Shaping a minibinder for an Amycolatopsis SRPBCC family protein

This site poses a mixed chemical problem: tryptophans and aliphatic side chains, which are suited to burial, lie beside arginines and a lysine, which need water or polar partners. The target is an SRPBCC family protein from Amycolatopsis, and the binder has 63 residues, with two helices and a short tail.

Target sequence: MTEAQPGVLLDEHVGLVHAPFDRVSDAVLTIRTGTLAGTDVPLILSGQVGQTVVITGGPARFTATVSGAPLTLEMDPAAGWVQAKGQWWWCGRLEVREDPAGTRLVRRTYNLAGGLSGRLVPFTVGRGHDKRAVDGLHENLAVLGERLSCRTEFLH

Starting binder: SLSSLISFFSYLLVISLAFIFLEELEREEEERGDDSEEGKYGKRIRKSAQDFVDLLAKQPPPQ

Predicted complex (target, then binder):
């Protein structure tokens, strides 16, 4: 891993998808534009239950509007990641890596805010980020397991 | 400016209180273990509110 991190790492969770890397990579790193709902919403935006997401732009940088709130989606298929950023501190990243048993899915939350205000994030606007990331990864694994007809498991 | 600082800390306080309130609701749901249709509906409302506050928390503080 040779890329600079987008910010300060707050949490990291890992899952395993028992499917070939190319299949999982295609499923995770394909972003469609338009008005999307349900399981058609990009996996990095999981947890937006019952919401419609409007995605424009591409091919590497998109704007996703969720209930009127803009998020920036970015991806680097060669490096194997997709990420979503809010307008301030929040960045969520989903990365695919090869694994002997299939494909490893890594979900990370980053704090992009600097200074003293950034240090307050985990106790305020970022409170509970770890649990939400764990829940999001479980949802990602469930969607991928169903879509790819394969086993998945949450590792840590 | 003083006004901007007050707005910023007020925003952080409101979001923090919202998360604390929703966490308390979740704890009460777990203690009750109410699997009736009313209980399931309440859990859905709480989860929706949590998702909304989480989304709001990702936006910049008001100016």
């Amino acid at each position: 891993m040779t890329e600079a991190q987008p910010g300060v790492l707050l949490d990291e969770h890992v899952g395993l998808v028992h499917a070939p890397f190319d299949r999982v990579s295609d499923a995770v790193l394909t972003i469609r534009t338009g008005t999307l709902a349900g399981t058609d919403v990009p996996l990095i935006l999981s947890g937006q239950v019952g919401q419609t997401v409007v995605i424009t732009g591409g091919p590497a940088r998109f704007t996703a509007t969720v209930s009127g709130a803009p998020l920036t989606l970015e991806m680097d298929p060669a490096a194997g990641w997709v990420q979503a950023k809010g307008q301030w501190w929040w960045c969520g990243r989903l990365e695919v890596r090869e694994d002997p048993a299939g494909t490893r899915l890594v979900r990370r939350t980053y704090n992009l805010a600097g200074g003293l205000s950034g240090r307050l994030v985990p106790f305020t606007v970022g409170r509970g980020h770890d649990k939400r990331a764990v829940d999001g990864l479980h949802e990602n694994l469930a969607v991928l397991g169903e879509r790819l007809s394969c086993r998945t498991e949450f590792l840590h | 400016s003083l006004s901007s600082l007050i707005s910023f800390f007020s925003y952080l306080l409101v979001i923090s209180l919202a998360f604390i309130f929703l966490e308390e609701l979740e704890r009460e749901e777990e203690e009750r273990g109410d699997d009736s249709e009313e209980g399931k509906y309440g859990k859905r409302i709480r989860k929706s509110a949590q998702d909304f506050v989480d989304l709001l928390a990702k936006q910049p503080p008001p100016q």

All structures and binding effects here are computed and would need experiments to confirm them. Mutations always belong to the binder, and each design is compared with the current lead, initially the starting binder.

1. Q: Binder Q50 and L56 have no steady contact, D51 grazes target G47 and Q48, and P60 rests on target Q87. What is the net effect of Q50M, D51N, L56R and P60K? A: A large predicted loss in binding. No reliable pose emerges, so contacts cannot identify the cause.

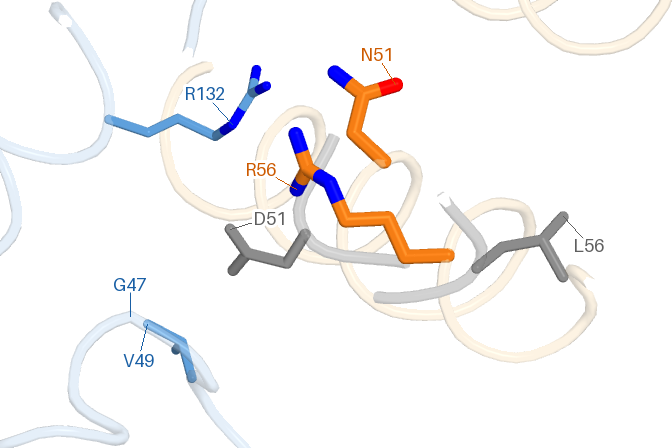
L56R and D51N, overlaid on the earlier pose near target G47, V49 and R132, with old side chains gray, new ones orange and target residues blue. In every panel, a dashed line is a polar contact in that particular model; a bond that most other predictions lack is treated as absent in the text.

2. Q: Binder L55 lies against target V66 and A69, and Q59 against A69. Is L55S with Q59L an improvement or a regression? A: A large predicted regression, with the binder's placement uncertain. Serine may leave this nonpolar patch uncovered, but the two mutations cannot be separated.

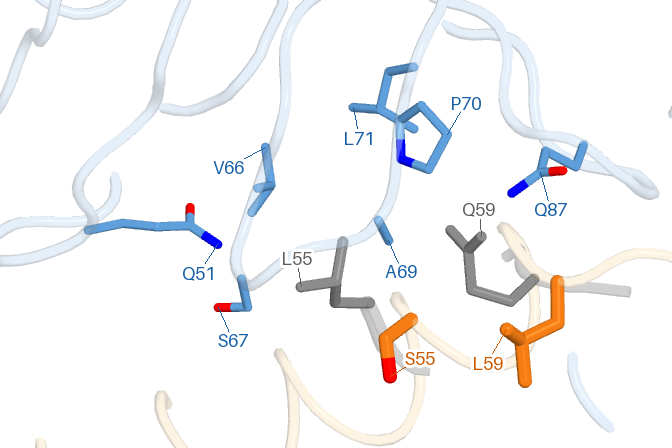
Q59L and L55S near target V66, A69 and Q87.

3. Q: Binder L12 touches target W88, L120 and T124; F19 touches V125, R127 and R132; L55 touches V66 and A69; and A57 meets V125 and hydrogen-bonds to W89 through its backbone. How do L12S, F19Y, L55V and A57I rate for affinity? A: Negative, most likely. The pose is unresolved, though shrinking two leucines plausibly costs nonpolar contact.

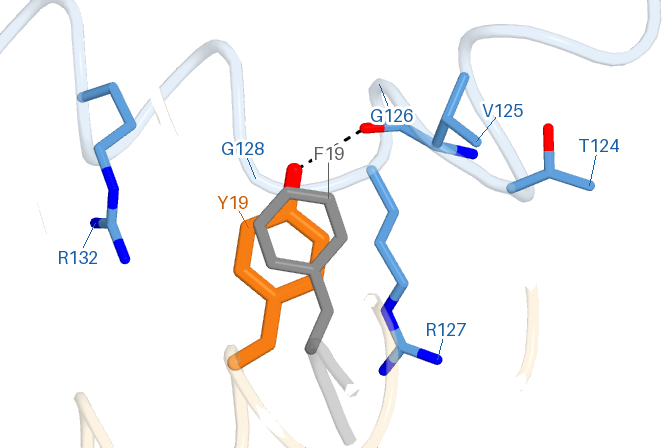
F19Y near target V125, R127 and R132.

4. Q: Binder R44 has no steady partner, and D51 skims target G47 and Q48. Would R44E with D51N hurt binding? A: No, it is predicted to help, and this becomes the current lead. N51 settles against target Q48, while E44 stays unengaged. Target R132 trades its salt bridge with binder D54 for one with E26. A neutral residue may suit position 51, though its share of the gain is unknown.

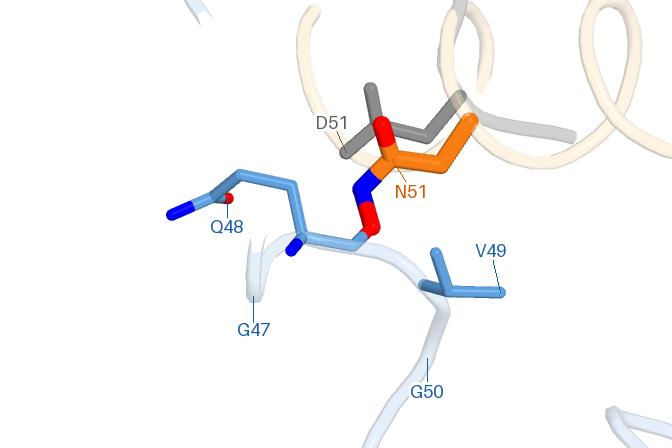
D51N beside target G47, Q48 and V49.

5. Q: Binder L55 covers target V66 and A69. Would L55F hurt the binder's grip? A: Yes, modelled binding weakens. F55 reaches target S67 and A69 but leaves V66, and binder Q59 loses A69. The rigid ring seems to fit this patch less well.

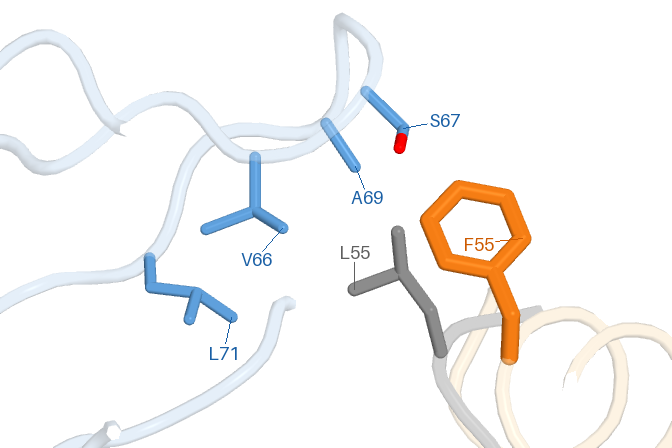
L55F among target V66, S67, A69 and L71.

6. Q: Binder P60, in the tail, rests on target Q87. What is the net effect of P60K? A: A predicted gain, giving a new lead. K60 only brushes Q87, but binder Y11, L12 and F19 regain contact with target V125, W88 and R132, respectively. Removing proline's backbone constraint may let the binder seat better. Both P60K and D51N appeared in design 1, so a losing combination can contain useful parts.

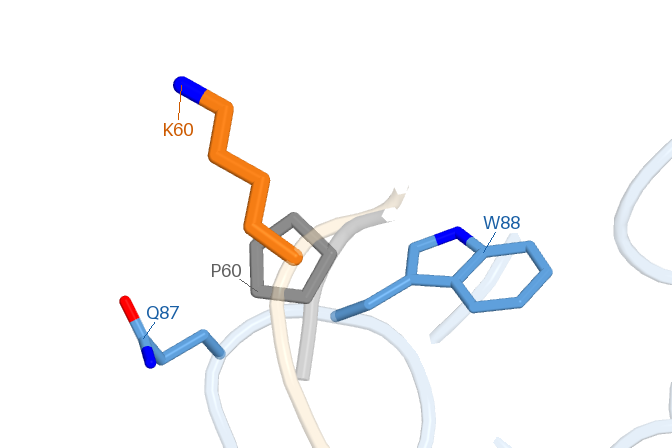
P60K near target Q87 and W88.

7. Q: Binder F8 sits against target W88 and S117. Is F8L an improvement or a regression? A: A predicted regression. L8 loses W88 and scarcely reaches S117, suggesting that the ring's size and flat face matter.

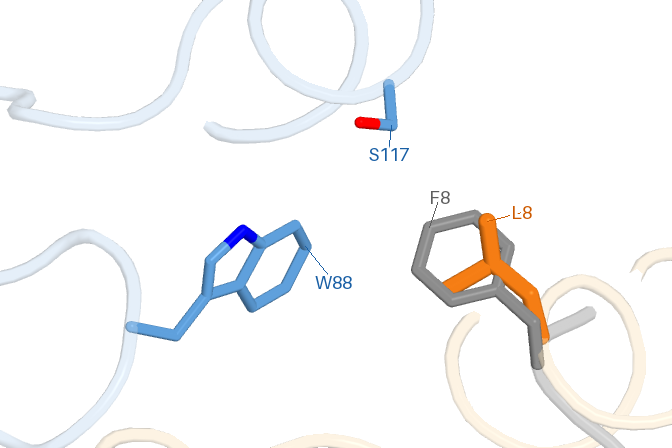
F8L beside target W88 and S117.

8. Q: Binder F19 touches target V125, R127 and R132, N51 now hydrogen-bonds to the target G47 backbone, and Y41 and S48 lack steady partners. How do F19Y, Y41E, S48K and N51L rate for affinity? A: Positive, most likely, and all four carry into the new lead. Y19 keeps the same neighbors, L51 lies against target Q48, and E41 and K48 remain unengaged. Leucine, glutamate and lysine might stabilize the second helix, but no mutation can be credited alone.

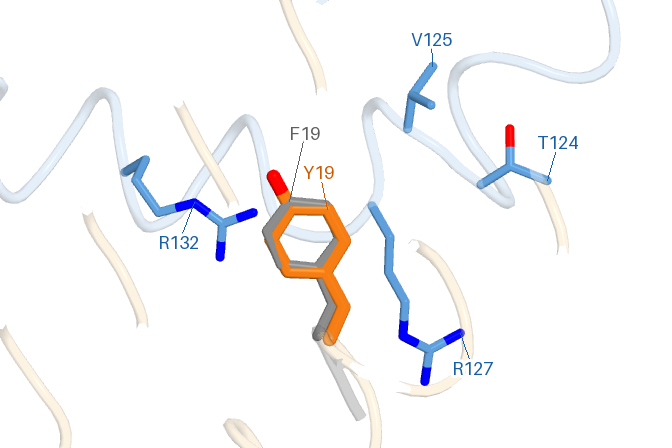
F19Y against target V125, R127 and R132.

9. Q: Binder F8 still meets target W88 and S117. Would F8V hurt binding? A: Yes, it is predicted to hurt. V8 has no lasting contact, and binder F9 loses target L120. Like leucine, valine seems too small to replace the ring.

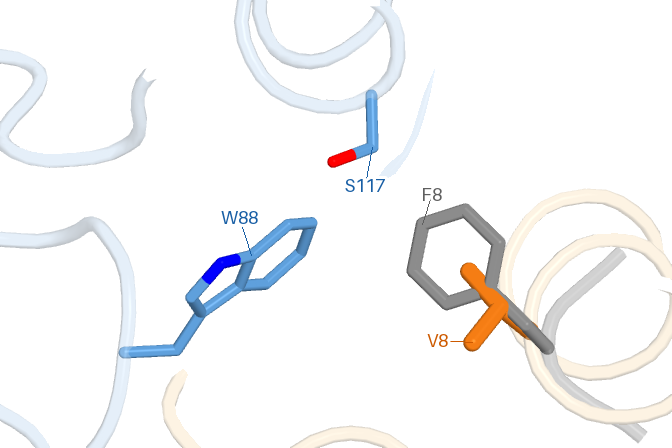
F8V near target W88 and S117.

10. Q: Binder L12 nestles among target W88, L120 and T124. Would L12F hurt the grip? A: Yes, computed binding falls sharply. F12 keeps W88 and T124 but loses L120, while binder F8 loses W88 and F9 loses L120. The larger side chain probably crowds its neighbors off the target.

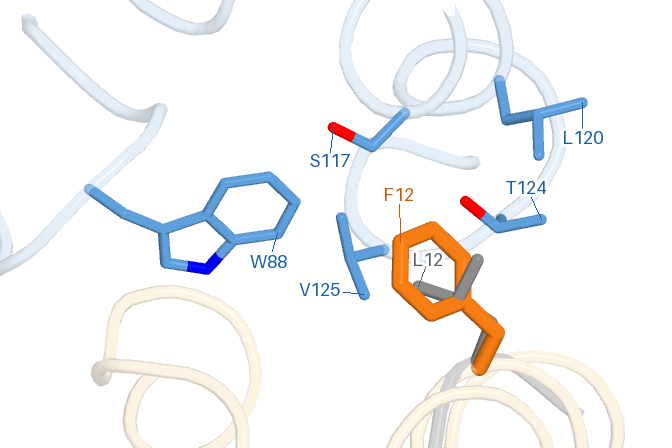
L12F among target W88, L120 and T124.

11. Q: Binder Y19 touches target V125, R127 and R132, and E23 forms a salt bridge with R127. What is the net effect of Y19R with E23V? A: A predicted loss. R19 hydrogen-bonds to the V125 backbone but brings positive charge near R132, and V23 has no steady partner. Repulsion and the missing salt bridge may both contribute.

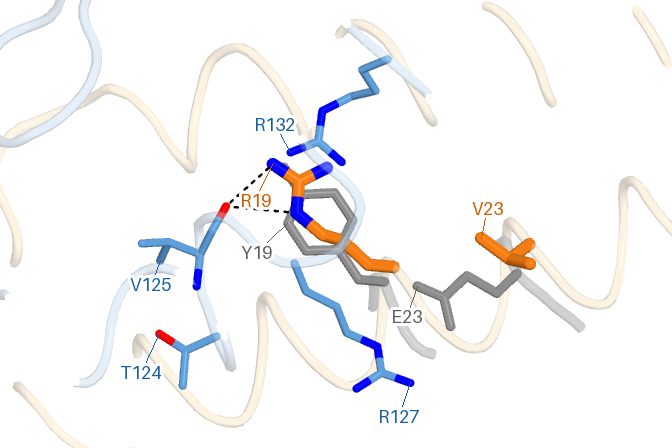
Y19R and E23V near target V125, R127 and R132.

12. Q: Binder L55 contacts target V66 and A69. Is L55M an improvement or a regression? A: Neither; it is predicted to perform on par, and leucine stays. M55 keeps V66 and exchanges A69 for target L71. A flexible nonpolar chain apparently adapts where phenylalanine does not.

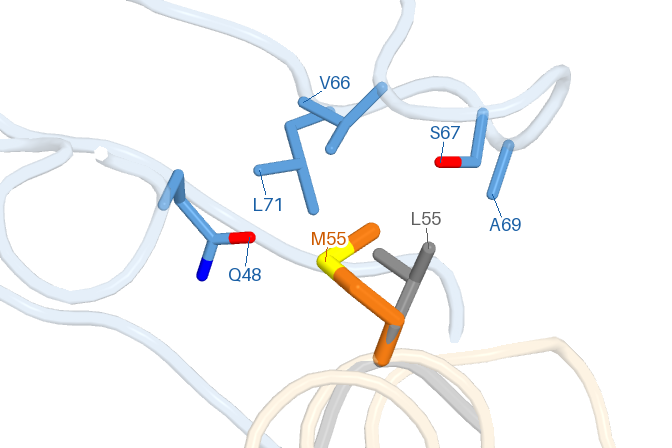
L55M among target V66, A69 and L71.

13. Q: Binder L51 touches target Q48, A57 engages W89 and V125, Q59 grazes A69, Q87 and their neighbors, and P61 rests on W88. How do L51F, A57S, Q59L and P61A rate for affinity? A: Negative, most likely. F51 shifts to target V49, Q51 and V66, S57 keeps alanine's contacts, and L59 meets A69 and Q87. However, A61 leaves W88 and binder F9 leaves L120, losses that may outweigh the additions.

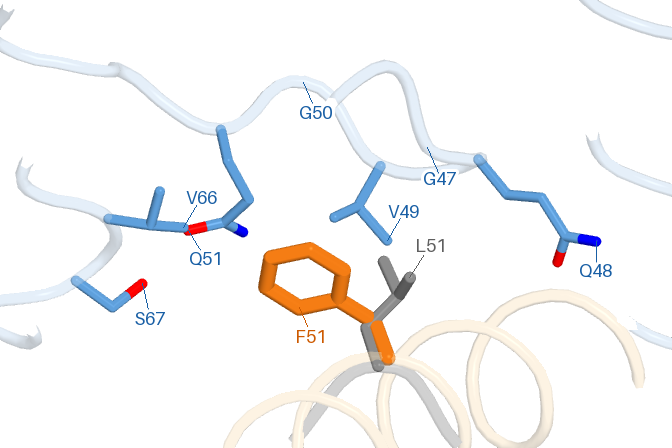
L51F near target Q48, V49, Q51 and V66.

14. Q: Binder I20 lies along target R127, and E26 forms a salt bridge with K131. Would I20D with E26Q hurt binding? A: Yes, badly, by prediction. D20 gains a salt bridge to R127, but binder E23 stops nestling against that arginine, and Q26 hardly reaches K131. The new ion pair apparently cannot repay the lost one and the lost nonpolar contact.

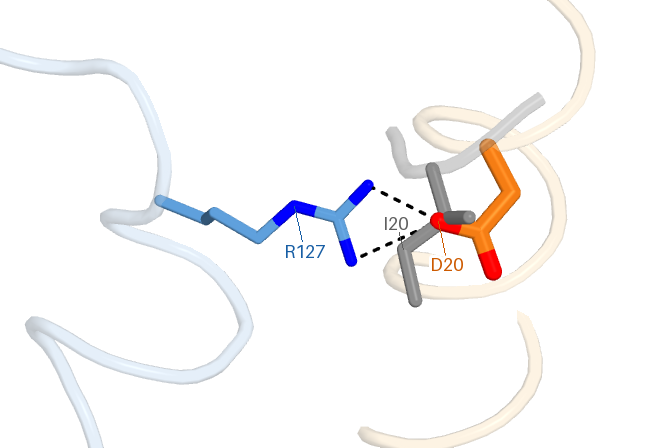
I20D beside target R127.

15. Q: Binder E26 pairs with target K131, and P61 touches target W88. Would E26K with P61R hurt the grip? A: Yes, it is expected to weaken greatly. K26 forms a salt bridge with target D135 but sits near the like charge of K131, and R61 finds no steady partner. Either repulsion or uncovering W88 could be responsible.

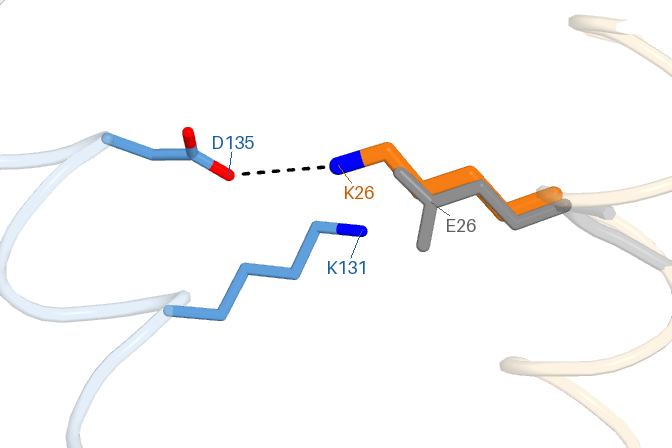
E26K near target K131 and D135.

16. Q: Binder L12 meets target W88, L120 and T124; Y19 meets V125, R127 and R132; L55 meets V66 and A69; and K60 brushes Q87. What is the net effect of L12H, Y19F, L55F and K60Y? A: A large predicted loss, with no dependable pose. L55F is unfavorable alone, and polar histidine may suit the greasy surroundings of position 12 poorly.

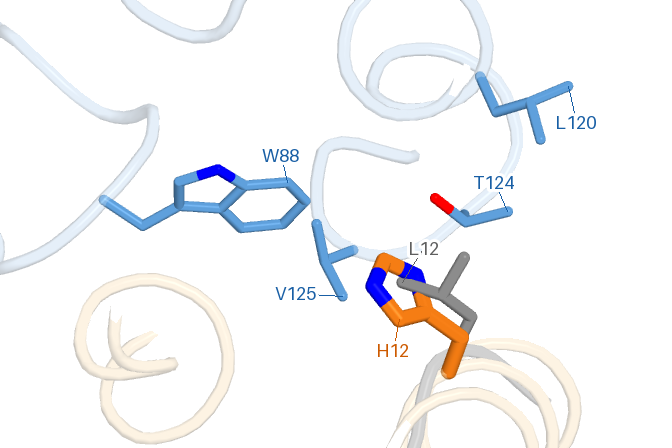
L12H near target W88, L120, T124 and V125.

The best overall is design 8, predicted to bind far better than the start, with a confidently modelled interface. It carries F19Y, Y41E, R44E, S48K, D51L and P60K.

Final binder: SLSSLISFFSYLLVISLAYIFLEELEREEEERGDDSEEGKEGKEIRKKAQLFVDLLAKQKPPQ

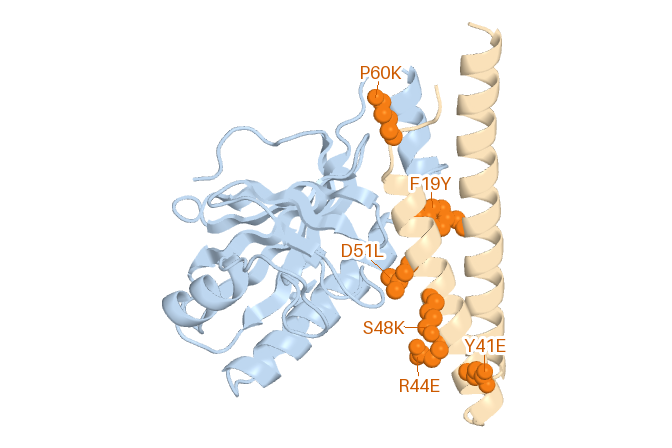
The final complex, with the target pale blue, the binder pale orange and side chains that differ from the start as orange spheres.

The predictions favor a closely fitted nonpolar face on the binder's first helix: an aromatic ring at 8 against target W88, and leucine at 12 among W88, L120 and T124, supported by F9, Y11 and I15. On the second helix, they favor leucine or methionine at 55 over target V66. In the tail, lysine is preferred to proline at 60.

Combined mutations give less certain support for an aromatic at binder position 19, a nonpolar residue at 20, an uncharged one at 51 and proline at 61. Binder E23, E26 and D54 supply the negative charges that pair with target R127, K131 and R132. The predictions argue against shrinking position 8, putting a ring at 12 or 55, and, more tentatively, removing the acids at 23 and 26 or placing positive charge beside the target's basic residues.